Antibody substitutions against a Bartonella RelE/ParE family toxin

The target is a type II toxin-antitoxin system RelE/ParE family toxin from an unclassified Bartonella.

Target sequence: MAYQLTPQAEQDLEEIWHFGAQTWSENQADKYLDELVSVFELISIMPNLAPLRHNFEPPVHIHVHHQHVIIYNLVGENIVIIRILGGKQNWPVLLKELDF

Starting antibody Fv, numbered sequentially along each chain: VH: EVQLVESGPALVKPTQTLTLTCSFSGFSLSTSPIYVSWIRQPPGKALEWLALILSFSDNQYITYSSSLKTRLTISKDTSKSQVVLTMTNMDPVDTATYYCAREGLYRTGGRYGLALWGRGTLVTVSS VL: QPVLTQPPSASGTPGQRVTISCSGSSSIIGNNYISWYQQVPGTAPKLLIYGDNKRPSGVPDRFSGSKSATSASLAISGLQSEDEADYYCAARYNNGEMYYVFGGGTKLTVL

Predicted starting complex, target first:
């Protein structure tokens, strides 16, 4: 497949869905989840739209979609979605903690 | 109830341009990702995929069958809940039933499969 | 151009288990999601299997899908006379471009 999610990214999606379902509705949560998955597909078609950020170790690509930050890298012919974090979270710190 | 309905001419002369419209009810092009494909089937023959449009928010992605891409244009009209396919330079070999179909939803099932199909519309191309 | 190859026909008797194959390269089958469609003559196709092996709501569990790197299979257990139809596999690409490729179809006859 053109993209894969890490176990952590799968958990991030589930948490995003639950937050949306509690805050708005299950229908809105489903729609936003579908939207995020569609963004993953667009990234897999144009993986270098978001530049590689070298201030992280290892370097990562970062794409912003609405209130979320999608963190990914290229592994062979595939995109790996590493995390999907809230835009207001301290995601640089969270990312370092999860890598180690 | 979610439905797709194809509309367009039943008869087209060779060299003319075919315009087909896929109309939806029960969902909106503006509120969730929409993956719509056009597929055709000549009488007694196999299904042939023609084009795909993905539409959501401010994003759009379009692909065409490589063998037909110079003849095809797919577009959307969000205000009318429609997807439109045009095919130029029609020939008798293009006689087929034309379908529009939509992918299912990721969470509730059917993503990466054509979960919902219109009834199809037969287009005959004759000289 | 990617090609999915299906046998042109298959047959079985009521109550039997029948499989319909769909063959291709690993780049078309192994790397993509496979879906299966049933088409009763004079009607639009109906989704039977998506995501290689998942059934949409309303499809009986006697229909099942599986795949390997170069082959996908639709299995129909407890064959019934109403299963007589054409069956198509399809691959949904998302590597570089989004598109579908359909197999040539298999006519299933219930004897």
């Amino acid at each position: 497949m053109a993209y894969q999610l890490t176990p952590q990214a799968e958990q991030d999606l589930e948490e995003i869905w639950h937050f949306g379902a509690q805050t708005w509705s299950e229908n809105q949560a489903d729609k936003y989840l579908d939207e995020l998955v569609s963004v993953f597909e667009l990234i897999s078609i144009m993986p270098n739209l978001a530049p590689l950020r070298h201030n992280f170790e290892p370097p990562v690509h970062i794409h912003v979609h609405h209130q979320h930050v999608i963190i990914y890298n290229l592994v062979g012919e595939n995109i790996v979605i590493i995390r999907i974090l809230g835009g207001k979270q301290n995601w640089p710190v969270l990312l370092k903690e999860l890598d180690f | 109830e979610v439905q797709l309905v194809e509309s367009g001419p039943a008869l087209v002369k060779p060299t003319q341009t075919l315009t087909l419209t896929c109309s939806f009810s029960g969902f909106s092009l503006s509120t969730s990702p929409i993956y719509v494909s056009w597929i055709r089937q000549p009488p007694g023959k196999a299904l042939e995929w023609l084009a795909l449009i993905l539409s959501f928010s401010d994003n759009q992605y379009i692909t065409y069958s490589s063998s037909l891409k110079t003849r095809l244009t797919i577009s959307k009209d969000t205000s009318k809940s429609q997807v439109v396919l045009t095919m130029t330079n029609m020939d008798p070999v293009d006689t087929a039933t034309y379908y529009c179909a939509r992918e299912g939803l990721y969470r509730t099932g059917g993503r990466y499969g054509l979960a919902l199909w219109g009834r199809g519309t037969l287009v005959t191309v004759s000289s | 151009q990617p090609v999915l190859t299906q046998p042109p026909s298959a047959s079985g008797t009521p109550g039997q288990r029948v499989t319909i194959s769909c063959s291709g390269s690993s780049s078309i089958i192994g790397n993509n999601y496979i879906s299966w469609y049933q088409q009763v003559p004079g009607t639009a196709p109906k989704l039977l299997i998506y995501g290689d092996n998942k059934r949409p709501s309303g499809v009986p569990d006697r229909f099942s899908g599986s795949k390997s790197a170069t082959s996908a299979s639709l299995a129909i257990s407890g064959l019934q006379s109403e299963d007589e139809a054409d069956y198509y596999c399809a691959a949904r690409y998302n590597n570089g471009e989004m598109y579908y490729v359909f197999g040539g179809g298999t006519k299933l006859t219930v004897l």

Every structure and outcome here is computed, so each verdict reflects a predicted interface rather than a laboratory measurement.

1. Heavy Pro33 rests against the target's Asp34, Glu35 and Ser38. Might the heavy P33R mutant be expected to bind more poorly? Yes, much poorer binding is predicted, and no reliable pose emerges. Arginine looks suited to these acidic neighbours, but the spot probably needs proline's compactness or its constraint on the loop.

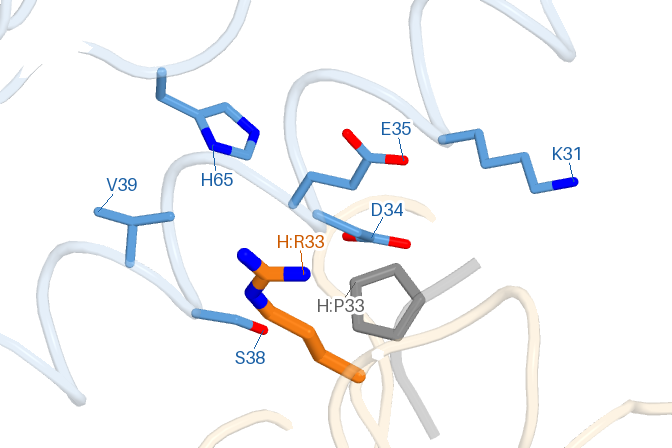
Heavy P33R near target Asp34, Glu35 and Ser38, with the old side chain gray, the new one orange and target residues blue. Each close-up shows one of several predicted models, with close polar atoms joined by dashes; a bond that most other predictions lack is treated as absent in the text.

2. Heavy P33I + light Y33I replaces the same proline and a tyrosine with no consistent target contact. Would you call the result a stronger or weaker binder? Far weaker, by prediction, with no dependable placement. Losing proline again is suggestive, although the light substitution could also contribute.

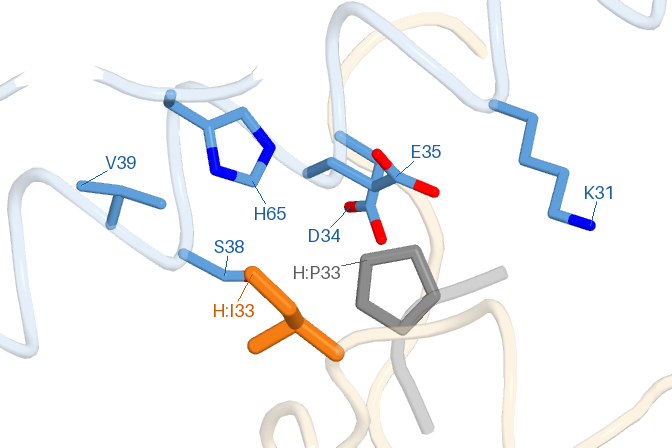
Heavy P33I near target Asp34, Glu35 and Ser38.

3. Light Gly96 only grazes target Ile45. Which tag fits the predicted binding of light G96R: better, worse or tie? Tie. The arginine merely brushes target Ser44 and Ile45, while light Asn94 loses its hold on target Glu41 and Ser44. The long side chain seems to find room but no firm partner, and the starting design remains the current lead.

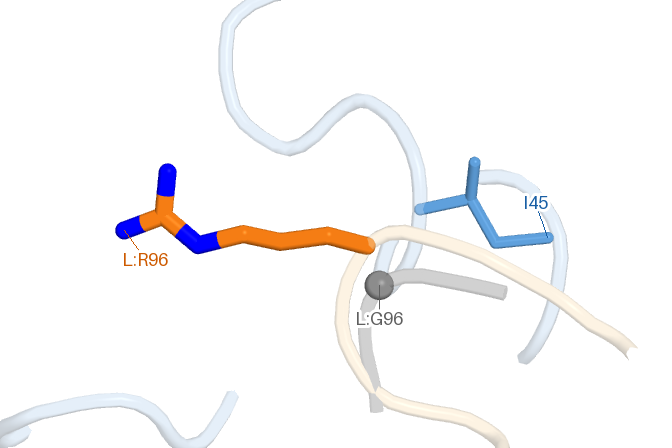
Light G96R near target Ile45.

4. Heavy Tyr112 hydrogen-bonds to target Tyr3 and lies against Glu41, while light Asn31 has no lasting contact. Is heavy Y112R + light N31S predicted to bind worse than the current lead? Yes, worse. Yet heavy Arg112 keeps those interactions and adds a salt bridge to target Glu41. Heavy Ser32 and Pro33 lose some packing, but the contacts do not clearly explain the decline or which substitution causes it.

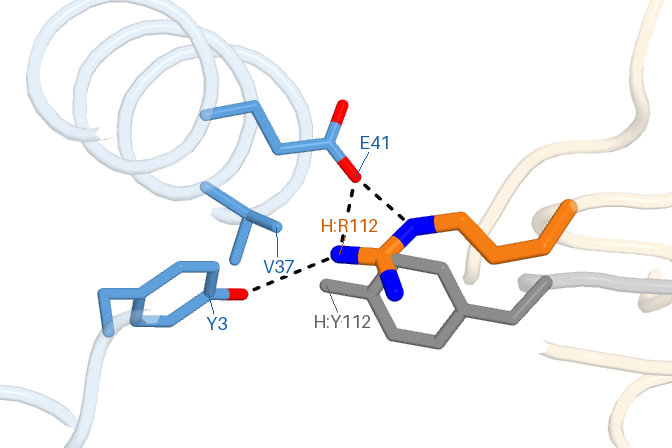
Heavy Y112R near target Tyr3, Val37 and Glu41.

5. Heavy Leu54 sits on target Leu42, and light Gly96 skims target Ile45. Should heavy L54N + light G96V bind less or more avidly than the current lead? Much less avidly, the prediction says, and the pose is uncertain. A polar amide is a poor partner for leucine, though valine might also strain a loop built around glycine.

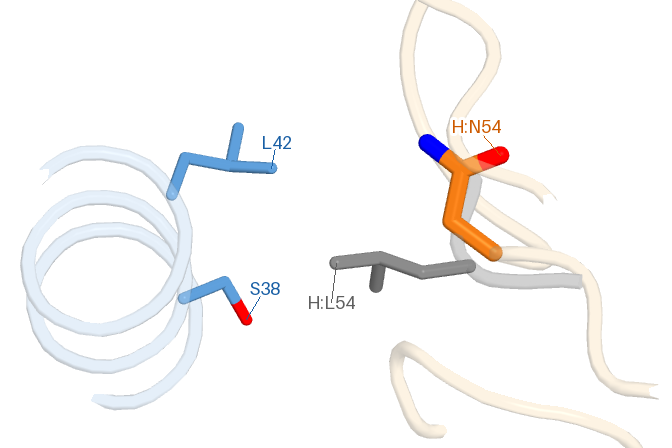
Heavy L54N laid onto the earlier pose, near target Ser38 and Leu42.

6. Heavy L54K changes only that leucine facing target Leu42. Might this mutant be expected to bind more poorly? Yes, far poorer binding is expected, without a credible pose. Putting a charge against a hydrophobic side chain is the likely cost, and this time no other substitution shares the blame.

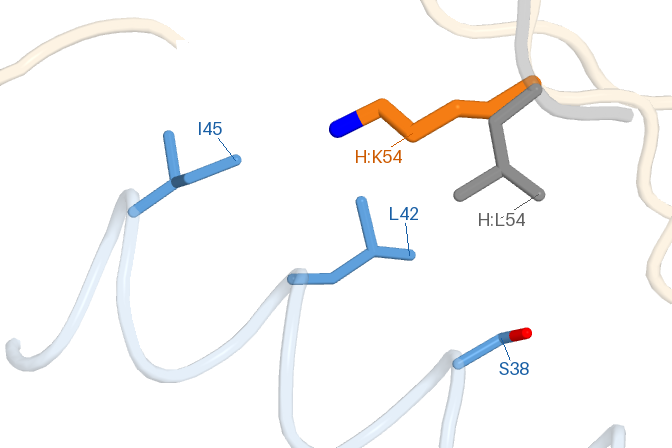
Heavy L54K laid onto the earlier pose, near target Ser38, Leu42 and Ile45.

7. Heavy Tyr35 hydrogen-bonds to target Ser38 and Glu41 and leans on the latter. Would heavy Y35H make a stronger or weaker binder? Neither; predicted binding is comparable, so the current lead stands. Histidine hardly reaches target Glu41, but heavy Arg111 picks up a hydrogen bond to target Ser38, and heavy Tyr112 one to Glu41. These neighbours appear to compensate.

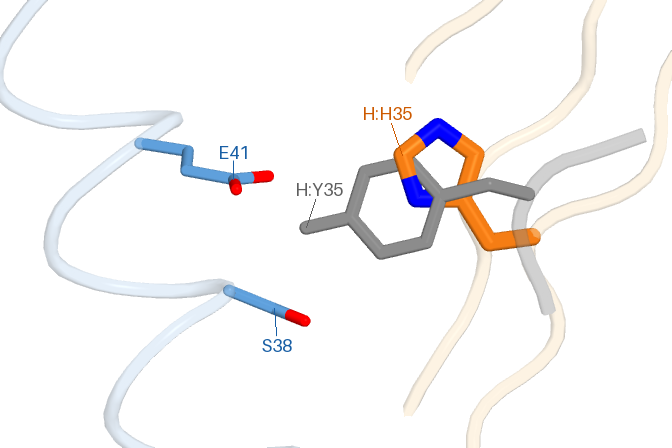
Heavy Y35H near target Ser38 and Glu41.

8. Heavy Tyr61 covers target Leu42 and Ile45, and light Gly96 just reaches the same isoleucine. Is predicted binding for heavy Y61R + light G96W better, worse or a tie? Worse, by a wide margin, with no trustworthy pose. A charge on the hydrophobic patch or a bulky ring replacing glycine could each be responsible.

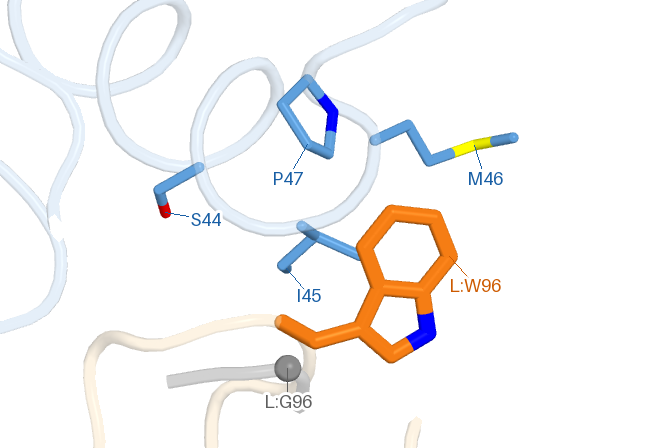
Light G96W laid onto the earlier pose, near target Ser44, Ile45 and Pro47.

9. Heavy Thr31 brushes target Lys31, while heavy Arg107 lies along target Trp17, Asp30 and Leu33 and forms a salt bridge with Asp30. Is heavy T31W + R107W expected to bind worse than the current lead? Yes, worse. Heavy Trp31 reaches target Tyr32 and His66, and heavy Trp107 meets target Asp30, Leu33 and Asp34. However, the Trp17 contact and Asp30 bridge vanish, as does the bridge from heavy Arg111 to target Asp34. The added aromatic surface probably cannot repay the lost charge pairing, though the substitutions are not separated.

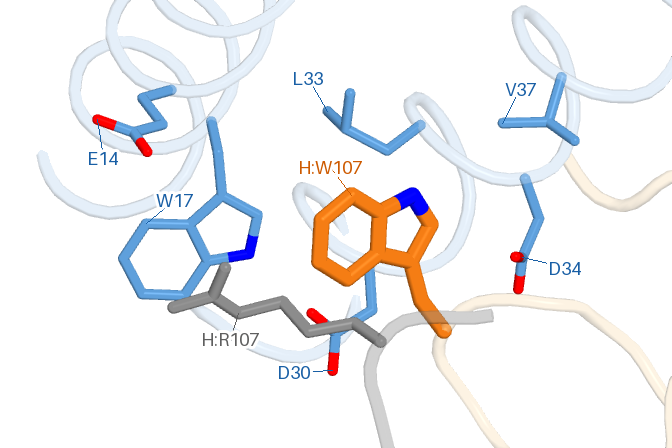
Heavy R107W near target Trp17, Asp30, Leu33 and Asp34.

10. Heavy Asn59 touches target Leu42, and light Asn94 contacts target Glu41 and hydrogen-bonds to Ser44. Should heavy N59Y + light N94L bind less or more avidly? More avidly, by prediction, and this mutant becomes the current lead. Heavy Tyr59 spreads over target Val39, Leu42 and His65 and hydrogen-bonds to His63 and His65. Light Leu94 trades its hydrogen bond for packing against target Ala2, Glu41, Ser44 and Ile45. Both plausibly help by covering more nonpolar surface, but their shares are unknown.

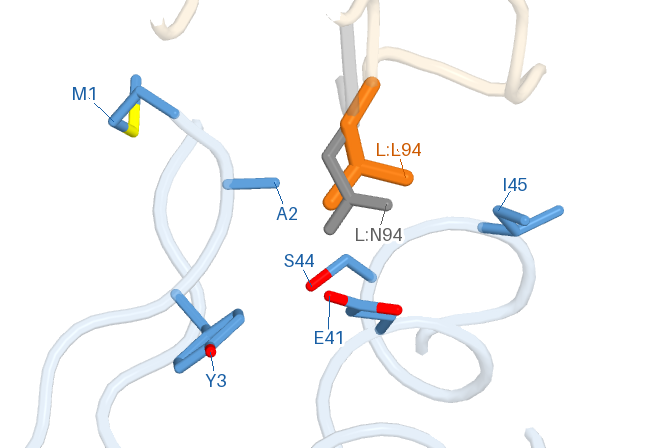
Light N94L near target Ala2, Glu41, Ser44 and Ile45.

11. Heavy Tyr106 rests on target Leu33 and Val37, with a backbone hydrogen bond to Asp34. Might heavy Y106F be expected to bind more poorly? No; predicted binding is similar, and the tyrosine stays. Phenylalanine preserves all these contacts, suggesting that the ring and backbone do the work without the hydroxyl.

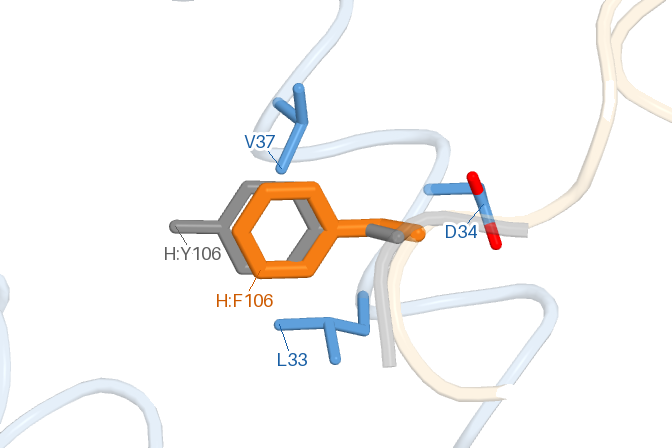
Heavy Y106F near target Leu33, Asp34 and Val37.

12. Heavy Tyr59 spans target Val39, Leu42 and His65 and hydrogen-bonds to His63 and His65. Would heavy Y59F give a stronger or weaker binder? Weaker, as modelled. Phenylalanine retains only the contact with target Leu42. Here the hydroxyl appears to matter, both bonding to the histidines and holding the ring against its other neighbours.

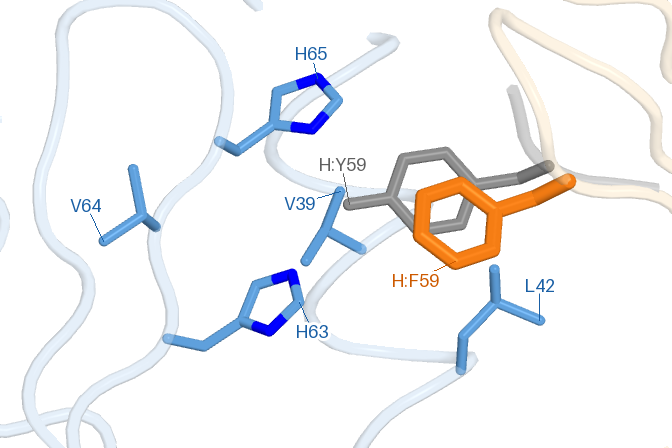
Heavy Y59F near target Val39, Leu42, His63 and His65.

13. Heavy Tyr61 still lies across target Leu42 and Ile45. How would you tag the predicted binding of heavy Y61V: better, worse or tie? Worse. Valine reaches only target Ile45, heavy Leu54 loses target Ser38 and Leu42, and heavy Tyr59 loses target Val39. Although heavy Tyr35 gains contacts, the large ring may be needed to support the surrounding hydrophobic cluster.

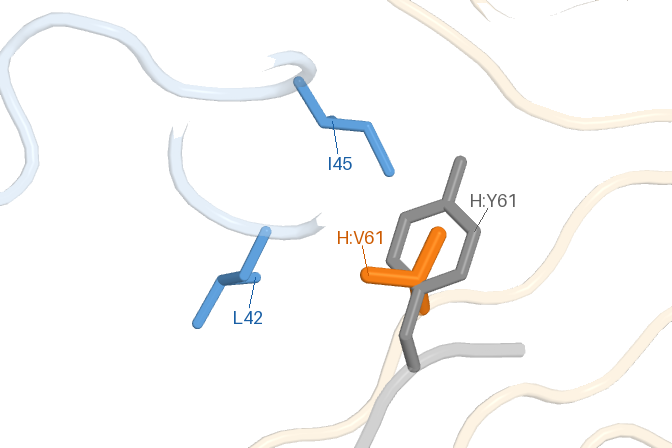
Heavy Y61V near target Leu42 and Ile45.

14. Heavy Leu54 now meets target Ser38 and Leu42, while light Leu94 nestles among target Ala2, Glu41, Ser44 and Ile45. Is heavy L54K + light L94Y predicted to bind worse than the current lead? Yes, far worse, and no convincing pose is found. The lysine alone was similarly damaging in the starting design, so this says little about the tyrosine.

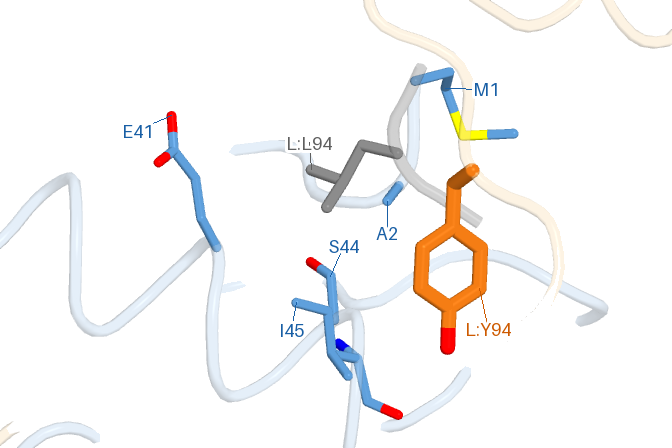
Light L94Y laid onto the earlier pose, near target Ala2, Glu41, Ser44 and Ile45.

15. Heavy Ser57 hydrogen-bonds to target His66. Heavy Arg111 forms salt bridges with target Asp34 and Glu41, hydrogen-bonds to Ser38 and touches Val37. Should heavy S57G + R111P bind less or more avidly? Far less avidly, according to the prediction. Glycine makes no regular contact, and proline only rests against target Val37 and Glu41. Losing arginine's polar network is a likely cause, though either substitution could also reshape its loop.

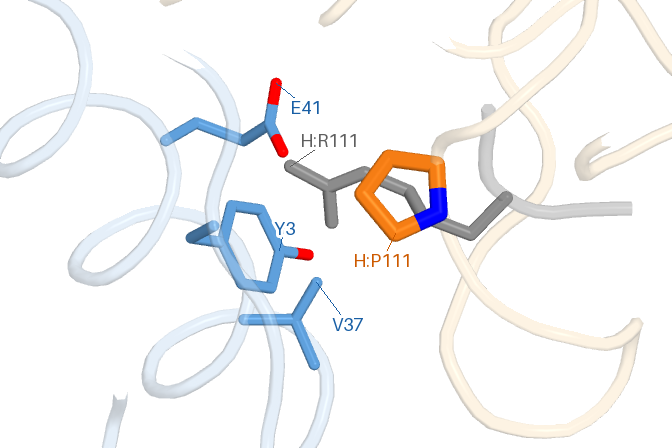
Heavy R111P near target Tyr3, Val37 and Glu41, with the old binder laid onto the new pose.

16. Light Asn32 makes glancing contact with target Met1. Might light N32S be expected to bind more poorly? No; binding should be similar in the prediction, and the current lead is kept. Serine has no stable contact, and several heavy-chain contacts shift, including loss of the bond from heavy Ser57 to target His66. The asparagine seems to contribute little.

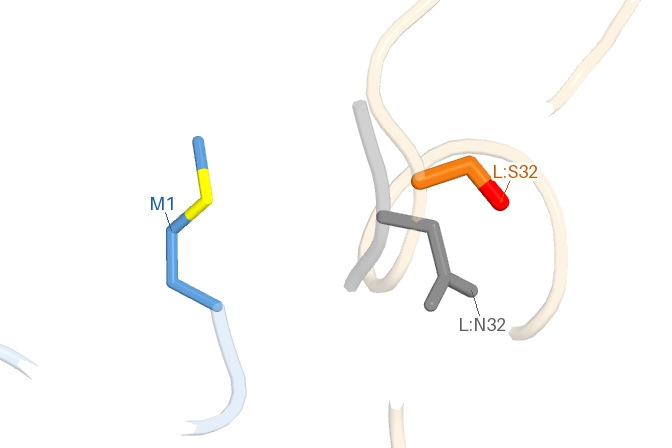
Light N32S near target Met1.

17. Heavy Phe56 packs against target Glu35, Ser38, Val39, Leu42 and His65, and heavy Tyr61 against target Leu42 and Ile45. Would heavy F56M + Y61S be a stronger or weaker binder? Much weaker, by computation. Methionine keeps only target Glu35 and Ser38, while serine scarcely reaches Leu42 and Ile45. Removing both rings probably leaves the hydrophobic patch poorly covered, though their separate costs are unknown.

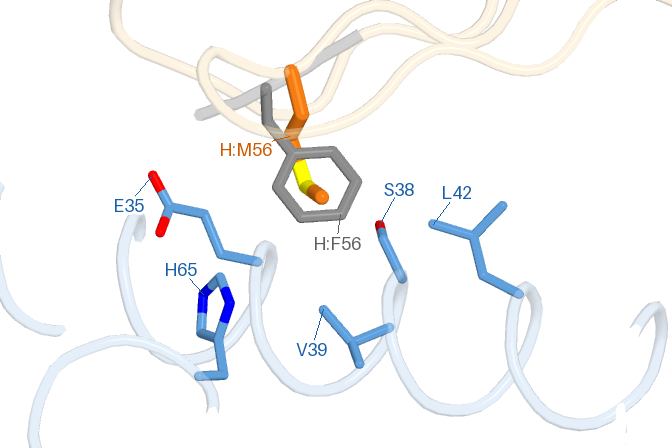
Heavy F56M near target Glu35, Ser38, Val39, Leu42 and His65.

18. In the current lead, light Gly96 lightly touches target Ser44 and Ile45. Which tag fits the predicted binding of light G96R here: better, worse or tie? Better, and the substitution is kept. Arginine packs against target Pro47, and its backbone hydrogen-bonds to that of Ser44. Heavy Pro33 and Tyr35 regain target Ser38, while some other heavy-chain contacts fade. The same substitution tied earlier, so heavy Tyr59 or, nearer by, light Leu94 may position the loop to use it.

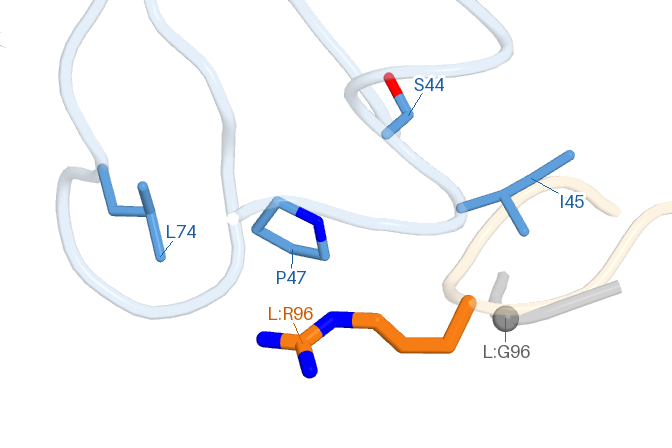
Light G96R near target Ser44, Ile45, Pro47 and Leu74.

The best design overall carries heavy N59Y with light N94L + G96R. It has a confidently modelled interface and is predicted to bind far better than the start.

Final sequence: VH: EVQLVESGPALVKPTQTLTLTCSFSGFSLSTSPIYVSWIRQPPGKALEWLALILSFSDYQYITYSSSLKTRLTISKDTSKSQVVLTMTNMDPVDTATYYCAREGLYRTGGRYGLALWGRGTLVTVSS VL: QPVLTQPPSASGTPGQRVTISCSGSSSIIGNNYISWYQQVPGTAPKLLIYGDNKRPSGVPDRFSGSKSATSASLAISGLQSEDEADYYCAARYLNREMYYVFGGGTKLTVL

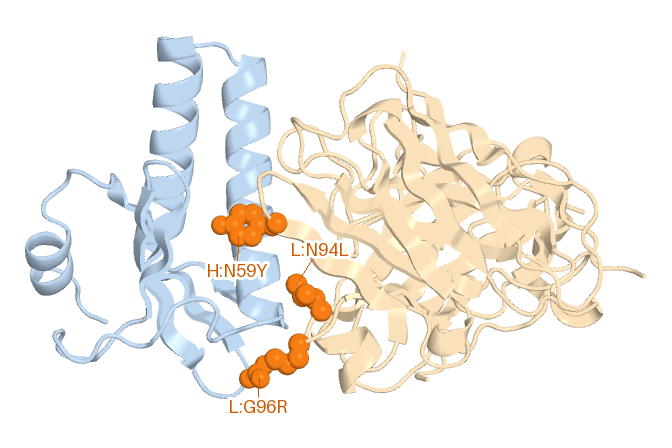
The final complex, with the target pale blue, the binder pale orange and side chains that differ from the start as orange spheres.

Against this target, the predictions favor nonpolar cover for the helical patch at Val39, Leu42 and Ile45, supplied by heavy Leu54, Phe56, Tyr59 and Tyr61 and light Leu94 and Met98. Heavy position 59 needs tyrosine's hydroxyl to engage target His63 and His65, whereas either tyrosine or phenylalanine serves at heavy 106, over target Leu33 and Val37. Light Arg96 extends the interface to target Pro47 once the other retained substitutions are present.

The favored designs also pair target Asp30, Asp34 and Glu41 with heavy Arg107, heavy Arg111 and light Arg92, and keep heavy Pro33 against the helix and heavy Tyr112 beside target Tyr3. Heavy position 35 and light position 32 appear more forgiving. The predictions argue against placing charge on the hydrophobic patch, shrinking the rings that cover it, giving up existing salt bridges, or adding arginine simply because an acidic residue is nearby.